Side-chain swaps in a minibinder against RNA pyrophosphohydrolase

The target is RNA pyrophosphohydrolase from Brucella ovis.

Target sequence: MSKHKGPTGAMVDPESLPYRPCVGLMVLNKAGLVWAGRRIVIPGDEMDGATQLWQMPQGGIDKGEDPAQAALRELYEETGMTSVSLLEEASDWINYDLPPHLVGLALKGKYRGQTQKWFAYRFEGDESEIAINPPPGGHTAEFDCWEWKPMADLPNLIVPFKRKVYEQVVATFRHLAA

Starting binder, the first parent: QEVELSPAEQEDLEARIDRLVAHLPELSPEQKARLRRETRRYARVAAARGKDDAFAVSVYQYVERLRAEQ

Co-folded model of the target and the binder:
Amino acid sequence: MSKHKGPTGAMVDPESLPYRPCVGLMVLNKAGLVWAGRRIVIPGDEMDGATQLWQMPQGGIDKGEDPAQAALRELYEETGMTSVSLLEEASDWINYDLPPHLVGLALKGKYRGQTQKWFAYRFEGDESEIAINPPPGGHTAEFDCWEWKPMADLPNLIVPFKRKVYEQVVATFRHLAA
Amino acid sequence: QEVELSPAEQEDLEARIDRLVAHLPELSPEQKARLRRETRRYARVAAARGKDDAFAVSVYQYVERLRAEQ
Repeated sequence: MSKHKGPTGAMVDPESLPYRPCVGLMVLNKAGLVWAGRRIVIPGDEMDGATQLWQMPQGGIDKGEDPAQAALRELYEETGMTSVSLLEEASDWINYDLPPHLVGLALKGKYRGQTQKWFAYRFEGDESEIAINPPPGGHTAEFDCWEWKPMADLPNLIVPFKRKVYEQVVATFRHLAA
Repeated sequence: QEVELSPAEQEDLEARIDRLVAHLPELSPEQKARLRRETRRYARVAAARGKDDAFAVSVYQYVERLRAEQ
């Protein structure tokens, strides 16, 4: 592993950093397809034609916030959805590590990655409830469009350093697609 | 939209960018210069949006693009 510290900075040991606590949400429709949003990328001078990335809603858990409450809050803030019923809460937290070159840079430099509690919901509302760009409440848009997608496709659509997490989430929840 | 960083925040960002570039010795000096420029811009945009995850993904994708040039 290449060293990642500058001339005067301390080497950042990923094992010395905590995971950021987060929630993730799998929202299924009646056909068993999963809601995914296409990430809004930060435009770069040289990023024309960048690979489109799709993800399920996710976000940080606030200090003192119950994970189930965080899941519903993040879902609303990112997508406008409230008309959902809980299908399953995953029993375990699922971790991902940042790639080594991003440790000390991403997540304000404070975290080695995220630990995520996942919840699966059924969408019970009218699709007109879904609002992403802009989302409700003045929140910053995360997605510029959305689709119902086969669950099995999602690990190949997420940013590669989260692929293993998505594989685990799919393994946990695939029985819900029937 | 971008947010102006304080002098202390800017110094912290530059130290963090130094660590990023140090992890990528395979990049040419020209690629490293481009990476520094784009990472600064991503950081200012991410600060304006209040979303750190977008920053991580954007830097990851840009690094992968630079690697593909080799």

All structures here are computed, as is every verdict on whether a swap strengthens, weakens or preserves binding; none is measured.

The pair R49L and F55N appears detrimental to predicted binding. In the parent, binder Phe55 lies against target Leu105 and Ala106, and binder Arg49 hydrogen-bonds to target Thr140. In the mutant the binder shifts: Asn55 meets target Ile42 instead, and Leu49 only grazes Thr140. Taking an aromatic ring off a nonpolar patch is a plausible cost, though the two swaps cannot be separated. The parent stays.

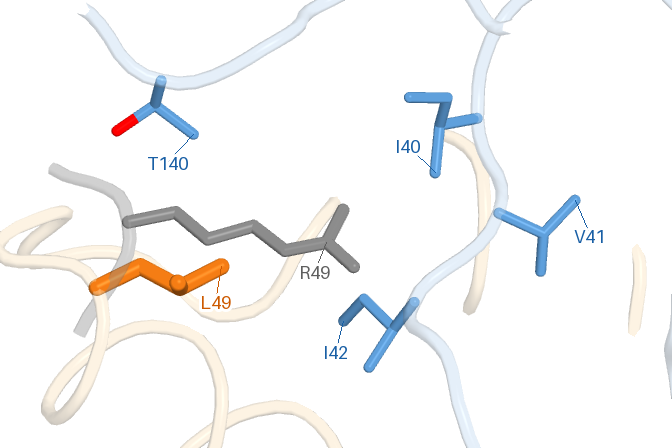
R49L near target Ile42 and Thr140, with the old side chain gray, the new one orange and target residues blue. In every panel, a dashed line is a polar contact in that particular model; the text follows the consensus of the predictions, so the two can differ.

Following H23S, V45R and Q61F, the target is expected to be bound worse than by the parent. Binder His23 touches target His4, Pro100 and His101, whereas serine reaches only His101. Binder Arg45 keeps valine's contact with target Ile42. Binder Phe61 spreads toward target Met47, Val159 and Pro160 but cannot make glutamine's hydrogen bond to the backbone of target Thr51. The binder also shifts and loses its salt bridges to target Glu46. None of these swaps is kept.

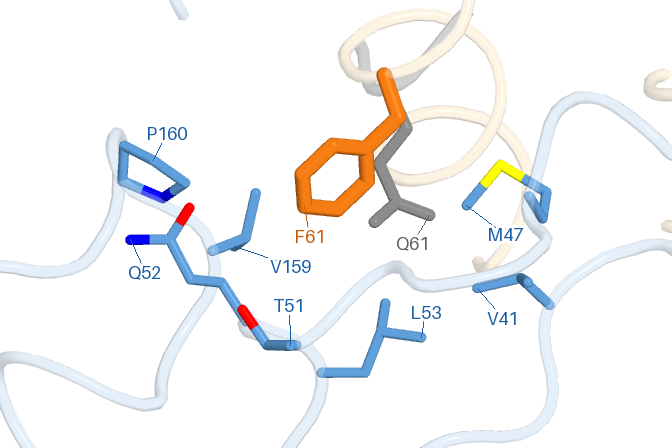
Q61F among target Met47, Thr51, Leu53, Val159 and Pro160.

For this binder, L20Q with H23L is predicted to be binding-neutral, so the parent stands. Binder Gln20 rests against target His101 and Leu105 as leucine does. Binder Leu23 keeps His101 but gives up the hydrogen bond to target His4, which suggests that this bond is dispensable.

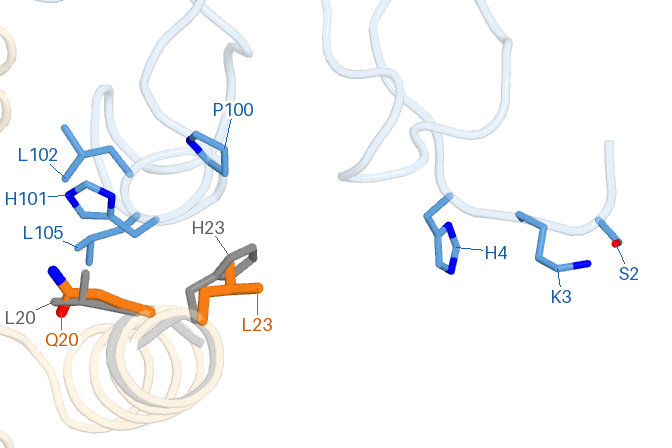
H23L and L20Q beside target His4, Pro100, His101 and Leu105.

Carrying A22Y and R41Y, the binder is modelled to bind worse than the parent, and both are dropped. Binder Ala22 hardly reaches the target, while tyrosine covers target His4 through Pro7 and Met11. Binder Tyr41 retains arginine's hydrogen bond to the backbone of target Pro43. These richer contacts do not explain the decline, although losses elsewhere, such as binder Phe55 leaving target Ala106, may contribute.

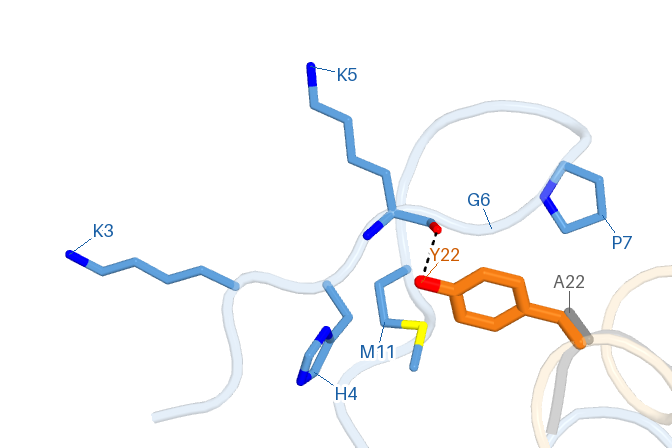
A22Y with target Lys3 through Pro7 and Met11.

If H23R and K51R are made, predicted binding is likely to be comparable. Binder Arg23 exchanges the bond to target His4 for bonds to the backbone of target Val12, Pro100 and Val103. Binder Arg51 preserves lysine's salt bridge to target Glu142 and adds backbone bonds of its own. Such bonds may gain little because they replace bonds to water. The parent is unchanged.

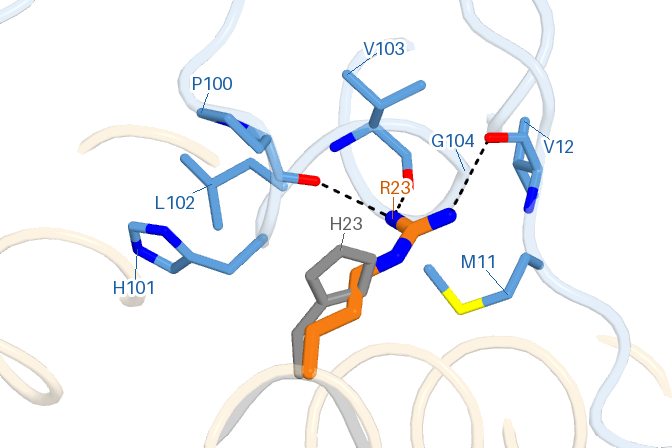
H23R near target Val12, Pro100, His101 and Val103.

The affinity of the mutant with H23T and D52Y is estimated to be lower than the parent's, and it is set aside. Binder Thr23 still touches target His4 and His101, without the hydrogen bond. Binder Asp52 lies against target Leu107 and Lys108, while tyrosine keeps only Lys108. Since position 23 has tolerated other swaps, suspicion falls on removing a negative charge beside that lysine, but this is not tested alone.

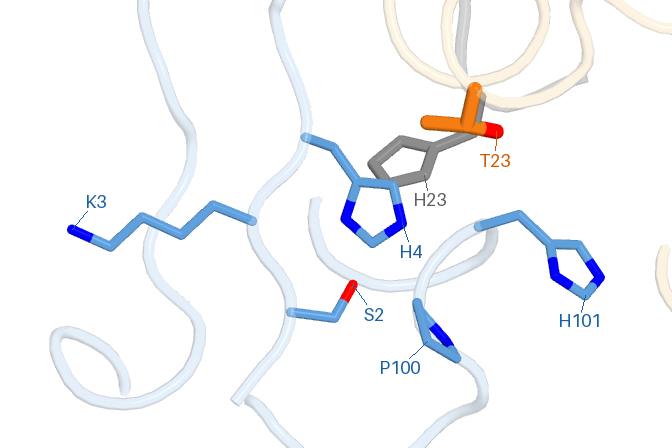
H23T beside target His4, Pro100 and His101.

H23R with S58G appears inconsequential for predicted binding, and neither is adopted. Binder Arg23 again finds the backbone of target Pro100 and Val103. Binder Ser58 touches target Ile42, and glycine all but loses that contact, so the serine side chain probably contributes little.

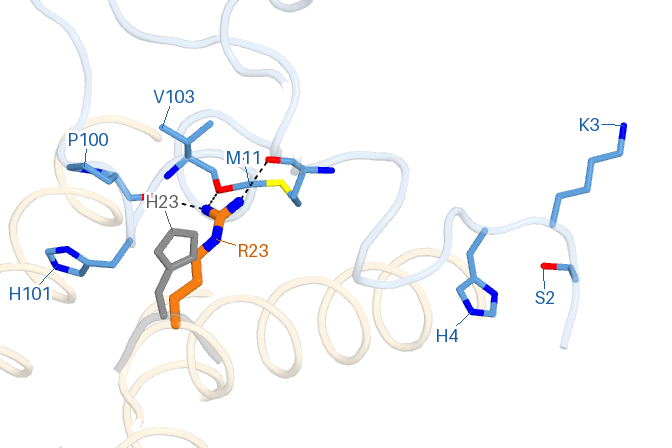
H23R with target Met11, Pro100, His101 and Val103.

Following H23S, V57E and R65M, the target is predicted to be bound slightly worse than by the parent, which is retained. Binder Val57 leans on target Arg39 and Val159; glutamate forms a salt bridge with Arg39, but binder Asp53 loses its own. Binder Met65 stays against target Glu46 and Met47 without arginine's backbone hydrogen bond, and binder Ser23 loses target His4 and Pro100. Any of these losses could offset the new charge pair.

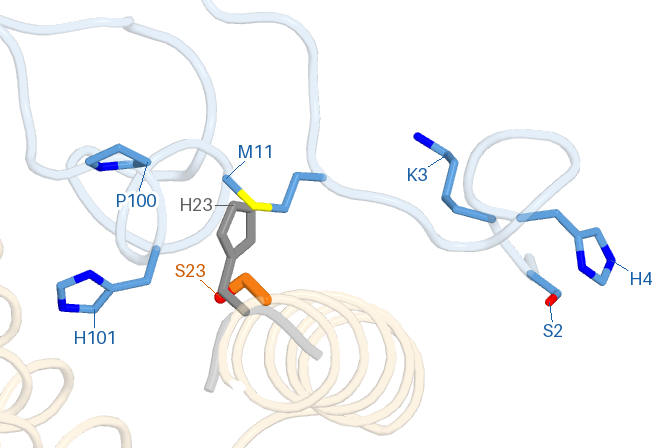
H23S near target His4, Met11, Pro100 and His101.

For this binder, the combination of L20M, A54L and V57D helps predicted binding. Binder Asp57 makes a salt bridge to target Arg39, again at the expense of binder Asp53, which now hydrogen-bonds to target Gln58 and Gln114. Binder Leu54 reaches target Val41 and Ile42, where alanine makes scant contact, and binder Met20 keeps leucine's partners. Both charge pairing and added nonpolar contact could matter, so the credit belongs to the set. This mutant becomes the parent.

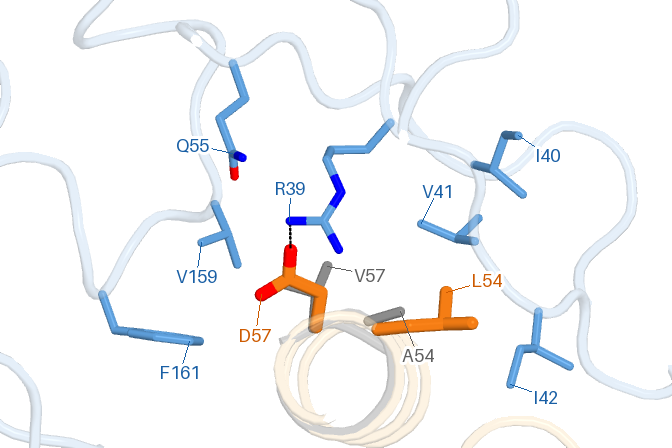
V57D and A54L with target Arg39, Val41, Ile42 and Val159.

Carrying E4P and E38T, the binder is expected to bind like its new parent, which stays. Binder position 4 has no lasting target contact as either residue. Binder Glu38 hydrogen-bonds to the backbone of target Asp45 but also puts two negative charges close together. Threonine removes both the bond and the repulsion, and the effects may cancel.

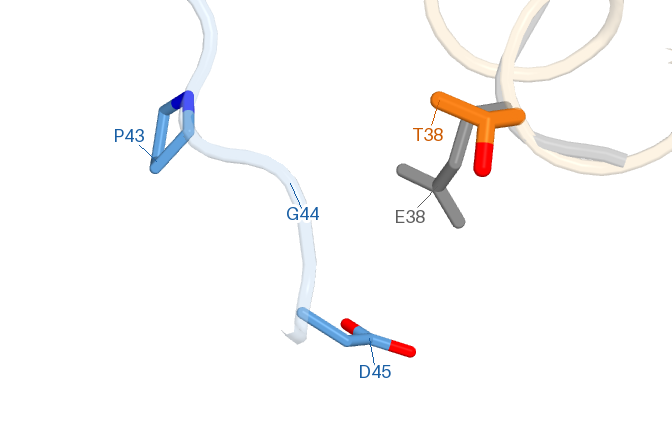
E38T opposite target Pro43, Gly44 and Asp45.

If L13M and V45M are made, binding is computed to be comparable, and neither is carried forward. Binder residue 13 only brushes target Leu105 before and after, and binder Met45 sits on target Ile42 just as valine does. These exchanges among nonpolar residues bring neither position a new partner.

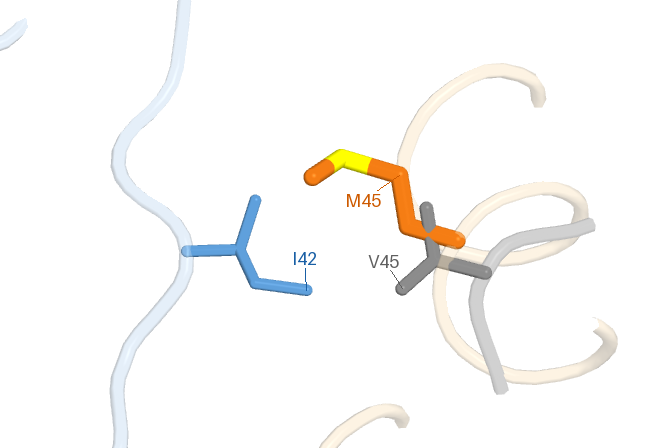
V45M beside target Ile42.

The affinity of the mutant with E38T and Y62L is estimated to be slightly higher than the parent's. Binder Tyr62 touches target Met47, while leucine contacts both Glu46 and Met47. Binder Thr38 leaves the like charge of target Asp45 and now meets Glu46 too. Because E38T gives no gain alongside E4P, leucine, alone or with threonine, may be what fits this target loop better. Both swaps pass into the parent.

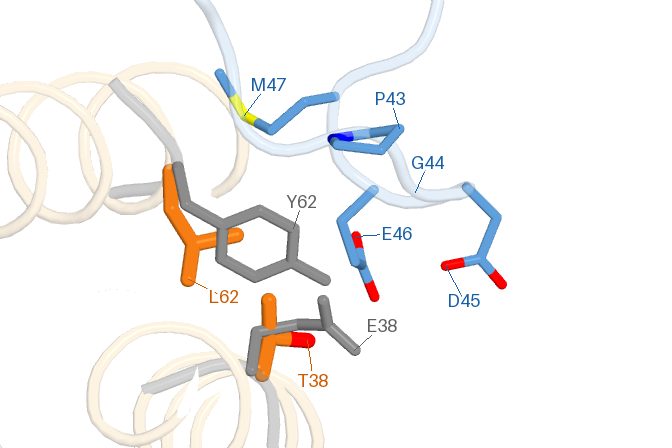
Y62L and E38T along the target loop from Pro43 to Met47.

L54A with R65A appears inconsequential for computed binding. Binder Ala54 loses leucine's contact with target Ile42, and binder Ala65 loses arginine's hydrogen bonds to the backbone of target Glu46 and Asp48. Neither long side chain seems essential, although new contacts near the target's N-terminus may compensate. The parent keeps Leu54 and Arg65.

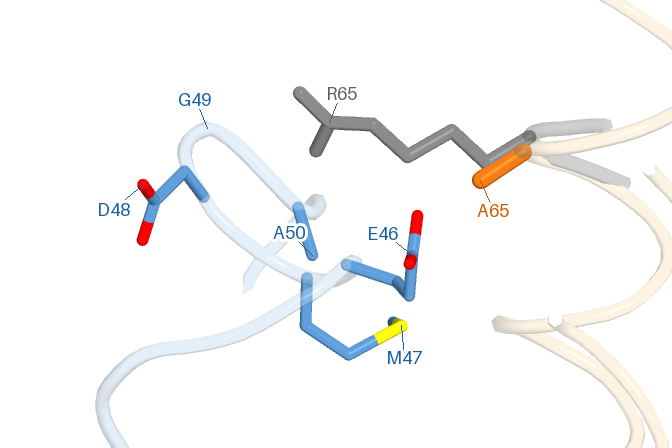
R65A next to target Glu46, Met47 and Asp48.

Following L54A and D57V, the target is predicted to be bound about as well as by the parent, which again stays. Both swaps restore starting residues: binder Ala54 lets go of target Ile42, and binder Val57 touches target Arg39 and Val159 with no salt bridge. This cautions against attributing the earlier gain simply to that bridge.

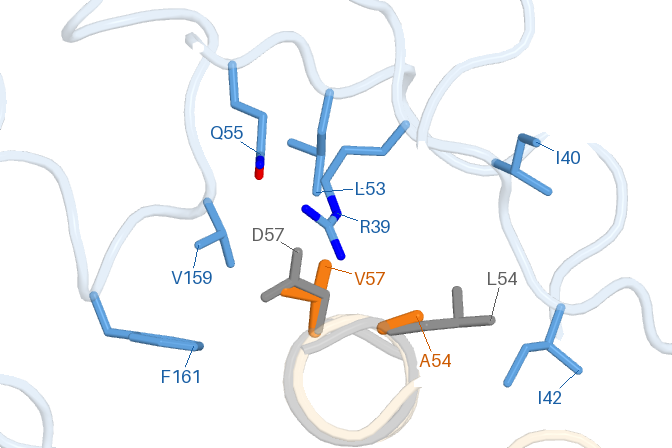
D57V and L54A near target Arg39, Ile42, Leu53 and Val159.

For this binder, H23I with K51L slightly helps predicted binding. In the current parent, binder His23 touches target Pro100 and His101 without a hydrogen bond, and isoleucine offers those rings a wholly nonpolar surface. Binder Leu51 remains on target Thr140 but forfeits lysine's hydrogen bond there and its salt bridge to target Glu142. Meanwhile, binder Asp53 gains salt bridges to target Arg39 and Lys162, which may repay the loss. Neither swap is isolated, and the mutant becomes the parent.

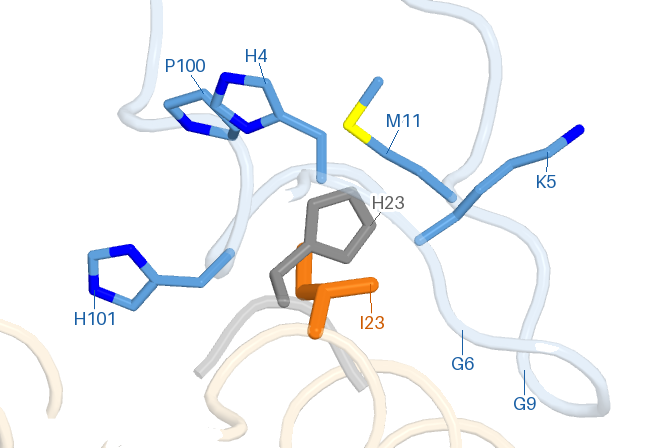
H23I with target His4, Met11, Pro100 and His101.

Carrying A22R and Q61F, the binder is modelled to bind worse than the parent, so both are discarded. Binder Arg22 reaches target Met1, where alanine has no steady partner. Binder Phe61 once more gains target Val159 and Pro160 while sacrificing the hydrogen bond to target Thr51, and binder Arg34 again loses target Glu46. The repetition suggests that glutamine suits this site better than a bulky ring, though Q61F is never made alone.

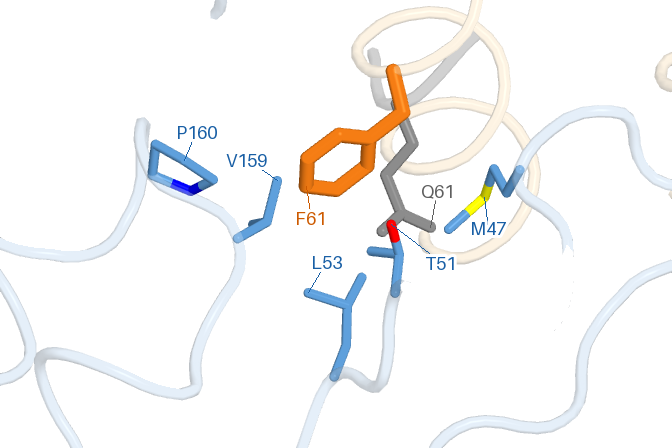
Q61F beside target Met47, Thr51, Leu53, Val159 and Pro160.

If L13F, I17F and D57V are made, binding is predicted to be far poorer, and the parent stands. Binder Leu13 and Ile17 only skim target Leu105, and the phenylalanines gain no target contact. Binder Val57 loses the salt bridge to target Arg39, a loss tolerated in an earlier background. The contacts therefore do not account for so large a drop. The rings may crowd the binder's own helices, or Asp57 may matter more in this parent.

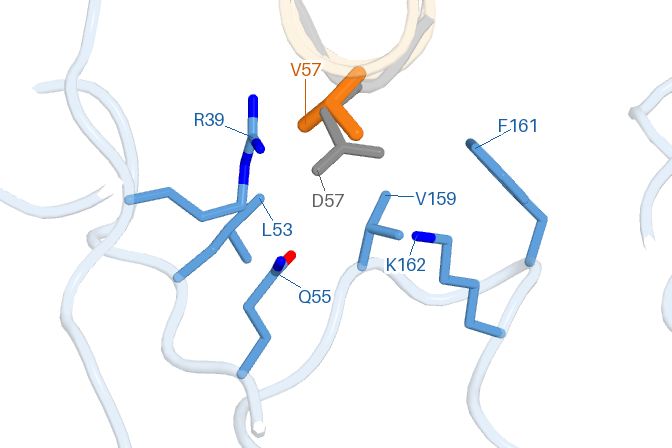
D57V among target Arg39, Leu53, Val159 and Lys162.

The best design overall carries L20M, H23I, E38T, K51L, A54L, V57D and Y62L. It is predicted to bind far better than the start, and its interface is modelled with confidence.

Final sequence: QEVELSPAEQEDLEARIDRMVAILPELSPEQKARLRRTTRRYARVAAARGLDDLFADSVYQLVERLRAEQ

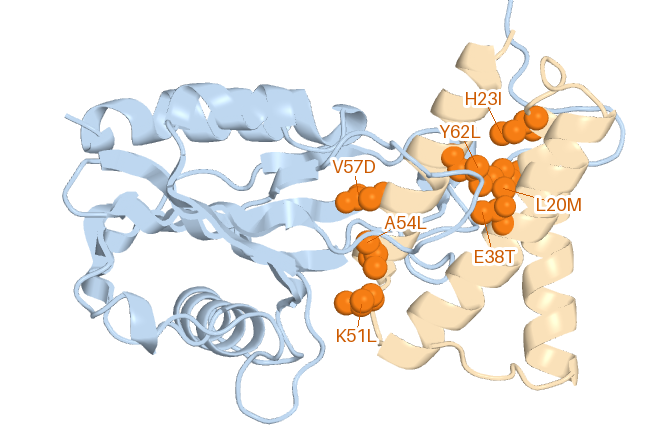
The final complex, with the target pale blue, the binder pale orange and side chains that differ from the start as orange spheres.

The predictions favor a binder that covers the target stretch from Pro99 to Ala106 with nonpolar and aromatic side chains. Binder Met20, Ile23, Leu24, Phe55, Val59 and Val63 do this, with Tyr60 extending to target Val159 through Phe161. Positions 20 and 23 allow some variety, but every mutant with serine or threonine at 23 fares at least slightly worse. Binder Tyr42, Val45 and Leu54 form another nonpolar patch around target Ile42, where methionine at 45 and alanine at 54 are tolerated.

The predictions also favor acidic binder residues facing the target's positive charges: Asp52 at target Lys108, Asp53 at target Arg39 and Lys162, and, less certainly, Asp57 at Arg39. Along the target loop from Asp45 to Thr51, they favor uncharged Thr38 and Leu62 on the binder, with Gln61 supplying a hydrogen bond to the target backbone. Binder position 51 seems not to need a charge.

The binder swaps to avoid, each seen only in combination, are Phe55 to asparagine with Arg49 to leucine, tyrosine at 52, phenylalanine at 61, large residues at 22, and above all phenylalanines at 13 and 17 together with loss of Asp57. Several of these mutants add contacts and still lose predicted affinity, so matching the target's local chemistry appears to matter more than touching more of it.